Edits to a minibinder against Lentzea phosphoglycerate mutase

The target is phosphoglycerate mutase from Lentzea.

Target sequence: MDVILVRHGHDVRCSPLRPLSATGSMQARAAALWLAEQEPTELWSGTLARAAGTAAVISQVAGLPVRGDARLNEIVNDAAAVLPPPRERAVWQFAEGAEDWSSFCVRVAAFLGDLCAGAEGARRVVVVTHSGVFDAVHEVLCGSSGRVEMDVAHTGVTWWRYRPGSPAGTWLLRVHNSTAHLAGAAG

Starting binder sequence: SPAEVLFEMAMEMDLKDPGELQGALEILYEFAENGNDELFNRLADKIKASGKETKKFRSILEAHAQ

The predicted pose of the binder on its target:
């Protein structure tokens, strides 16, 4: 089973609800054309507009419905928030009662666990999400303990492959942060 | 169209989930900004029917009516 993570396109940071920018929409279209050629079987997205909007463009081109899942949403949802460096995340004080980094990783792990429970070698799952989720996936899979940051561009593609097995499955990282679909604009 | 895909996603959201409600509100705002009035009204009706008339929802309705 392939799990293809895609960061949402560039968003309008000054807007209170952070929709895709015009640049983000063009990035999403370039990603959609490239992803459609990979013959994906499923398309999942976080429910925030910047991720859902990127996924909607991919859906239109690839002919796949979008499955929304709030477990794929970014840990920090306000427009001014910036993720702290990896070493600070365990002690970072978000608002009182807000989700902490540990709880964030738990919901990302739950999403991956659900995919793996139904894993078959023919599935190629595109997951449109946010930069914090890339870090959380690495922590869940590799036990990085807040020591790794997964630098990813808007519409950057990180391709994991899950191989079911006993007593546990294994993961292959094929490529991280591919933006080759953006380089083809020399016309 | 991407707007119709977003609408279909929003109509399947469980508005009892805070993250899904936030997604529905953000999609509603995008319909307002892009002039998708039919999709806006239909999604707004779903949110009203769920009883999730938050301050943010009312702000989006007020901005759209202007």
């Amino acid at each position: 089973m392939d799990v293809i993570l895609v960061r949402h396109g560039h968003d309008v940071r000054c807007s209170p609800l952070r929709p895709l920018s015009a640049t983000g929409s063009m990035q999403a279209r370039a990603a959609a054309l490239w992803l459609a050629e990979q013959e994906p079987t499923e398309l999942w997205s976080g429910t925030l507009a910047r991720a859902a909007g990127t996924a909607a463009v991919i859906s239109q081109v690839a002919g796949l419905p979008v499955r929304g899942d709030a477990r794929l949403n970014e840990i920090v949802n306000d427009a001014a928030a910036v993720l702290p460096p990896p070493r600070e995340r365990a002690v970072w004080q978000f608002a009182e009662g807000a989700e902490d980094w540990s709880s964030f990783c738990v919901r990302v792990a739950a999403f991956l666990g659900d995919l793996c429970a139904g894993a078959e070698g023919a599935r190629r799952v595109v997951v449109v999400t946010h930069s914090g989720v890339f870090d959380a996936v690495h922590e869940v899979l590799c036990g990085s303990s807040g020591r790794v940051e997964m630098d990813v561009a808007h519409t950057g593609v990180t391709w994991w492959r899950y191989r079911p097995g006993s007593p546990a499955g294994t993961w292959l990282l094929r490529v991280h942060n591919s933006t080759a679909h953006l380089a083809g604009a020399a016309g | 169209s991407p707007a119709e895909v977003l609408f279909e996603m929003a109509m399947e959201m469980d508005l009892k989930d805070p993250g899904e409600l936030q997604g529905a509100l953000e999609i509603l705002y995008e319909f307002a900004e892009n002039g998708n009035d039919e999709l806006f009204n239909r999604l707004a009706d779903k949110i009203k029917a769920s009883g999730k008339e938050t301050k943010k929802f009312r702000s989006i309705l007020e901005a759209h009516a202007q």

All structures here are computed, so every effect on binding is a prediction rather than a measurement.

The first mutant carries K56A in helix 4 of the binder, where Lys56 only grazes the target's Leu17. Predicted affinity is essentially unchanged, and the starting design remains the baseline. Ala56 makes no lasting contact with the target, which suggests that the lysine's marginal contact contributes little.

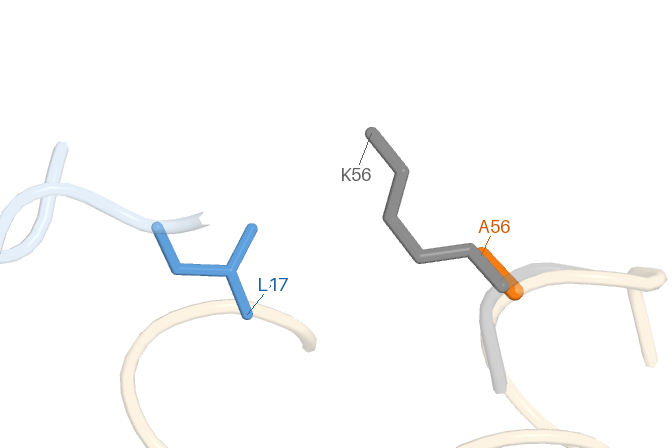
The K56A edit near target Leu17, with the old side chain in gray, the new one in orange and target residues in blue. These views use one predicted model apiece and draw its polar contacts as dashes; the text counts only contacts that most of the models share.

G23I places a branched side chain in helix 2, where the binder's Gly23 lightly touches target Thr47 and Leu48. The mutant is predicted to bind far more weakly and is set aside. It has no reliable modeled pose. Glycine probably lets the helix approach the target loop closely, leaving too little room for isoleucine.

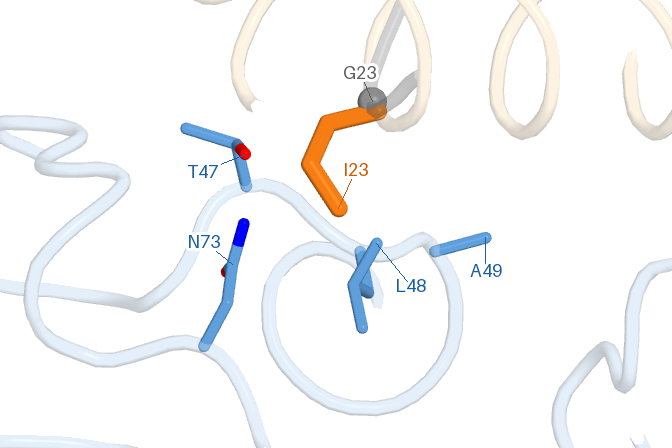
The G23I edit, overlaid on the baseline pose, with target Thr47, Leu48, Ala49 and Asn73.

One helical turn along, I27Q replaces binder Ile27, which is in slight contact with target Ala49. Predicted affinity decreases sharply, so the baseline stands. Gln27 has no persistent target contact, although binder Glu20 now rests against target Ala70. The small contact lost hardly explains so large an effect; isoleucine may also shield the edge of the interface or support the binder's fold.

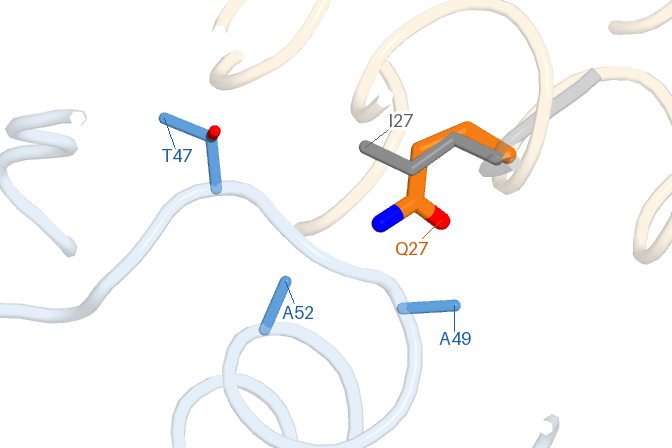
The I27Q edit with target Thr47, Ala49 and Ala52.

L25V shortens another helix 2 side chain, Leu25, which just reaches target Leu17. This mutant is predicted to bind more tightly and becomes the baseline. Val25 makes no steady contact with the target, so direct contacts do not account for the gain. A small adjustment in the packing of the binder's own helices is one possibility.

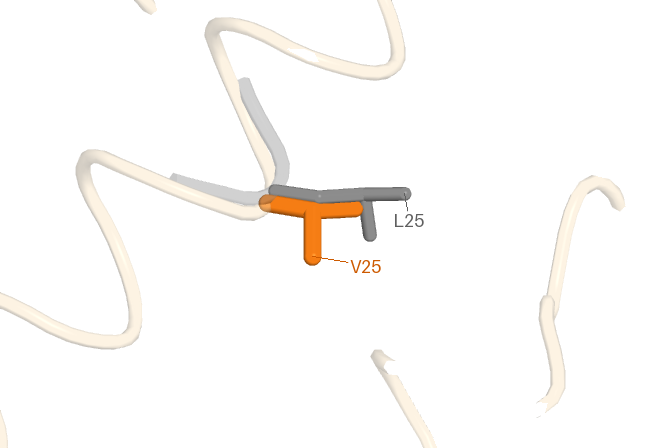
The L25V edit, with no target residue close enough to be drawn.

The next mutant combines E26D and E30D in helix 2. Binder Glu26 lies against target Leu17, Leu48 and Ala49 and hydrogen bonds to the Ala49 backbone, while Glu30 brushes target Pro19 and Ala49. The pair is predicted to bind much worse, and neither edit is kept. Asp26 still contacts Leu17 and Ala49 but loses Leu48 and the hydrogen bond, Asp30 only grazes Pro19, and binder Met9 gains contact with target Thr47. Aspartate keeps the charge but is one methylene shorter, so lost reach at position 26 is a plausible cause, though this mutant cannot separate the two edits.

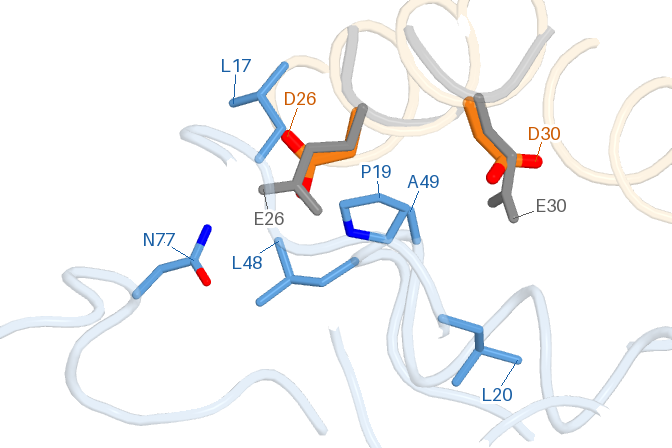
The E26D and E30D edits with target Leu17, Pro19, Leu20, Leu48, Ala49 and Asn77.

E20L puts a hydrophobic residue near the start of helix 2, where binder Glu20 makes glancing contact with target Thr47, Gly68 and Ala70. A large decrease in predicted affinity follows, and the edit is dropped. Leu20 sits against Thr47 and Ala70, while binder Lys56 loses the contact it makes with target Leu17 in the baseline. Added nonpolar contact is evidently not enough here, perhaps because leucine fits poorly and offers no polar group to the nearby target backbone.

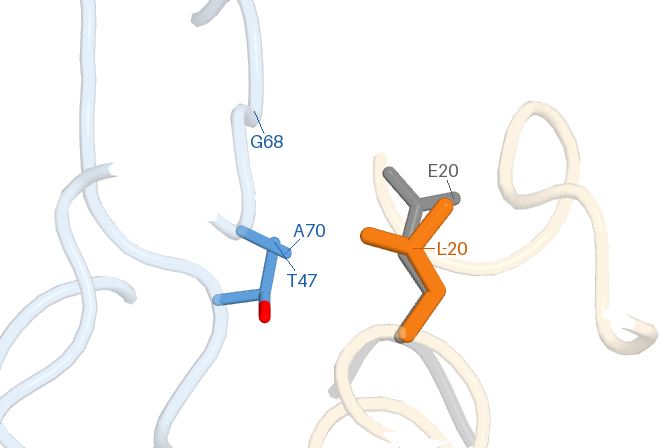
The E20L edit with target Thr47, Gly68 and Ala70.

E26W substitutes a large aromatic ring for binder Glu26, the residue that contacts target Leu17, Leu48 and Ala49 and hydrogen bonds to the Ala49 backbone. The mutant is predicted to bind far worse than the baseline and is not retained. Its placement on the target is too uncertain to assign contacts. Tryptophan cannot accept a hydrogen bond as a carboxylate does, and is probably too bulky for the site.

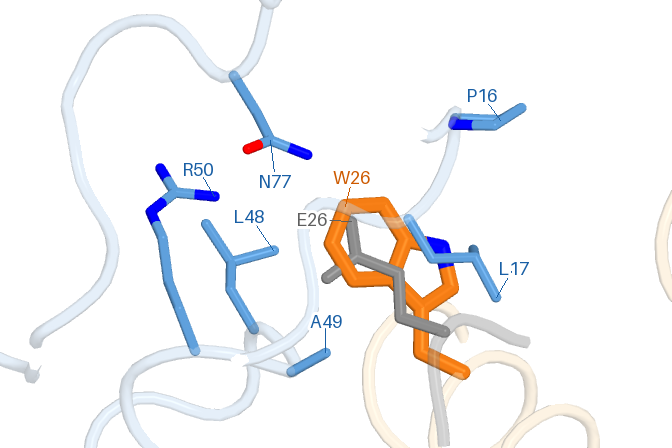
The E26W edit with target Pro16, Leu17, Leu48, Ala49, Arg50 and Asn77.

At the beginning of helix 1, P2D replaces binder Pro2, which rests on target Ala56, Val57 and Gln60. Predicted affinity decreases, leaving the baseline as it is. Asp2 keeps the Ala56 contact and hydrogen bonds to Gln60 through both backbone and side chain, but no longer contacts Val57. The new bonds apparently do not compensate for placing a charge on a largely nonpolar patch of the target helix.

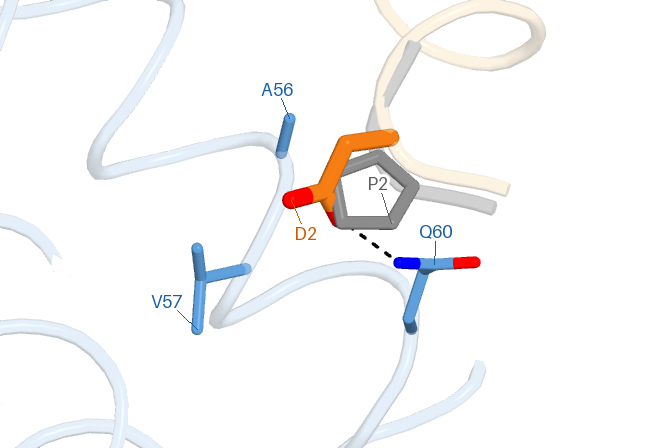
The P2D edit with target Ala56, Val57 and Gln60.

E20Y returns to binder Glu20 and its light contacts with target Thr47, Gly68 and Ala70. Predicted affinity increases, and this mutant, which also carries L25V, becomes the baseline. Tyr20 lies across Thr47, Gly68, Asp69 and Ala70 and hydrogen bonds to the Gly68 backbone. The contrast with leucine suggests that the site favors a long, flat side chain that both covers the surface and presents a polar tip to the backbone.

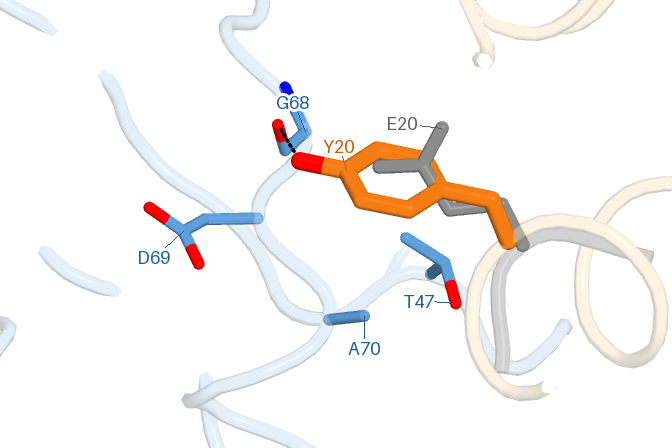
The E20Y edit with target Thr47, Gly68, Asp69 and Ala70.

A65D adds a charge near the end of helix 4, where binder Ala65 has no regular contact with the target. The mutant is predicted to bind about as well as the baseline and is not carried forward. Asp65 likewise stays clear of the target, consistent with a position outside the interface.

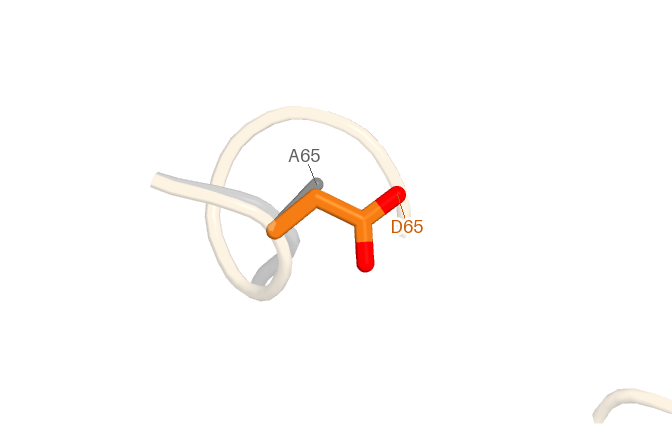
The A65D edit, with no target residue near enough to be shown.

V5A trims binder Val5 in helix 1, which contacts target Ala56, Ser59, Gln60 and Val66. Predicted affinity holds roughly steady, and the baseline keeps valine. Ala5 retains only the Ala56 contact, while binder Met9 gains one with target Gly68. Either the lost contacts are worth little or the methionine makes up for them.

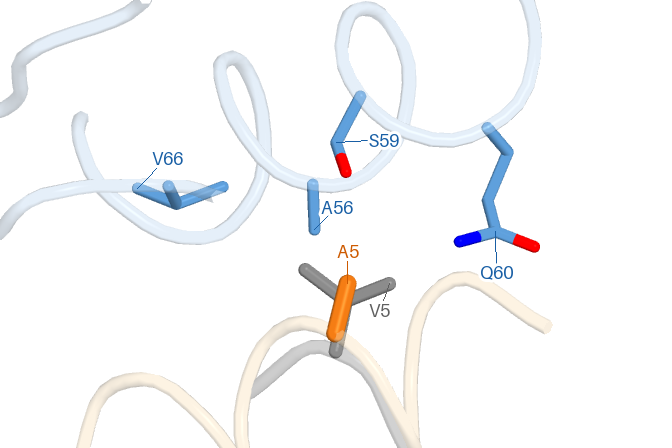
The V5A edit with target Ala56, Ser59, Gln60 and Val66.

L6A trims the neighboring binder residue, Leu6, which sits on target Ala52 and Ala56. This mutant is predicted to bind much more weakly and is discarded. Ala6 scarcely reaches Ala56, and new contacts from binder Met9 to target Thr47 and Gly68 do not offset the loss. The target's small alanines leave a shallow nonpolar surface that leucine probably fills and another alanine cannot.

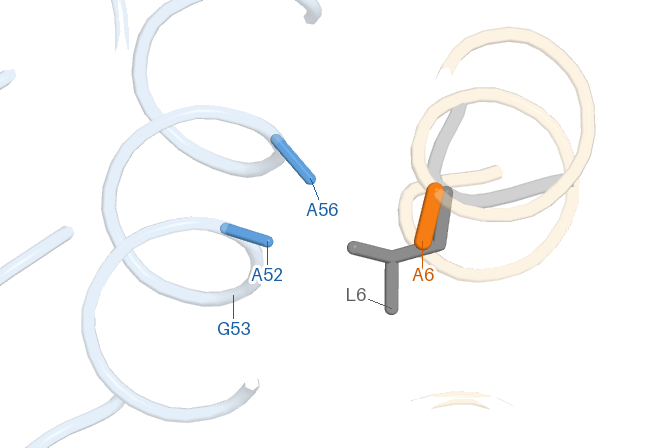
The L6A edit with target Ala52, Gly53 and Ala56.

Y29A removes the ring of binder Tyr29 in helix 2, which leans on target Leu17. The mutant is predicted to bind worse, so tyrosine stays. Ala29 still contacts Leu17, and binder Met9 picks up target Gly68. With the contact preserved, the likely difference is its extent, since a methyl group covers much less of the leucine than a ring does.

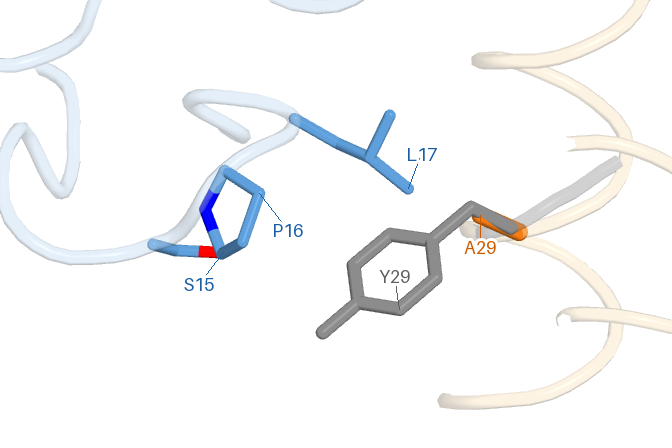
The Y29A edit with target Ser15, Pro16 and Leu17.

E26D is next made alone, shortening the binder glutamate that spans target Leu17, Leu48 and Ala49 and bonds to the Ala49 backbone. Predicted affinity decreases steeply, and the baseline is unchanged. The mutant cannot be placed on the target with confidence. This edit is therefore damaging by itself and could account for the earlier result with E30D, although that mutant came from an earlier baseline. Together with E26W, it suggests that the site requires both the reach and the carboxylate of glutamate.

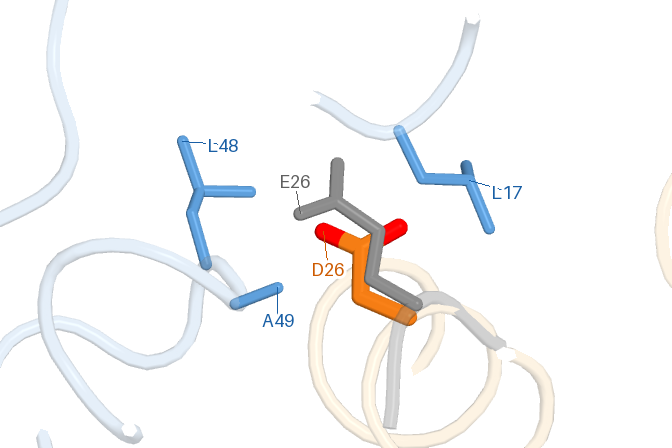
The E26D edit with target Leu17, Leu48 and Ala49.

Another mutant pairs P2V with M13Y. In the baseline, binder Pro2 contacts target Ala56 and Gln60, and binder Met13, in the loop after helix 1, contacts target Thr47. The mutant is predicted to bind better and becomes the baseline. Val2 rests on Ala56 and Val57, while Tyr13 keeps the Thr47 contact and adds a hydrogen bond to its backbone. Valine plausibly suits the nonpolar patch where aspartate fared poorly, and tyrosine again combines packing with a backbone bond, but neither edit is tested alone, so the gain belongs to the pair.

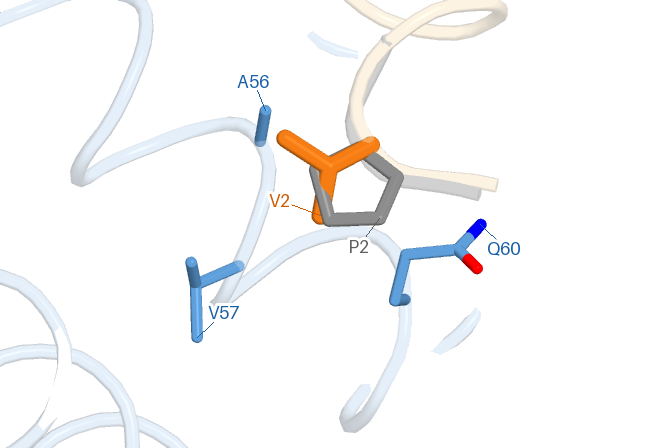
The P2V edit with target Ala56, Val57 and Gln60.

This last baseline is the best design overall. It carries P2V, M13Y, E20Y and L25V, has a confidently modeled interface, and is predicted to bind far more tightly than the starting design.

Final binder sequence: SVAEVLFEMAMEYDLKDPGYLQGAVEILYEFAENGNDELFNRLADKIKASGKETKKFRSILEAHAQ

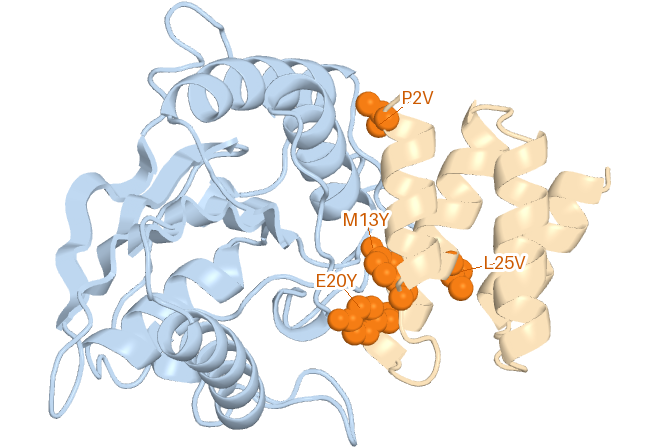
The final complex, with the target in pale blue, the binder in pale orange and side chains that differ from the start as orange spheres.

The predictions favor a binder that lays nonpolar helix 1 side chains along the target's Ala52, Ala56 and Val57. Leucine at binder position 6 is central, position 2 does better with proline or valine than with aspartate, and position 5 tolerates alanine. Around target Thr47 to Ala49 and Gly68, the favored side chains pack against the surface while hydrogen bonding to its backbone: glutamate at binder position 26, tyrosine at 20 and, on joint evidence with Val2, tyrosine at 13. Binder Gly19 also bonds to target Thr47 and Asn73 through its backbone, though it is never varied.

Elsewhere in the binder's helix 2, the predictions favor glycine at 23, isoleucine at 27, valine at 25 and a ring at 29 to cover target Leu17, whereas the edits at 56 and 65 in helix 4 matter little. The changes to avoid are shortening or enlarging Glu26, adding bulk at Gly23, trimming Leu6 or Tyr29, and placing leucine at 20, glutamine at 27 or aspartate at 2.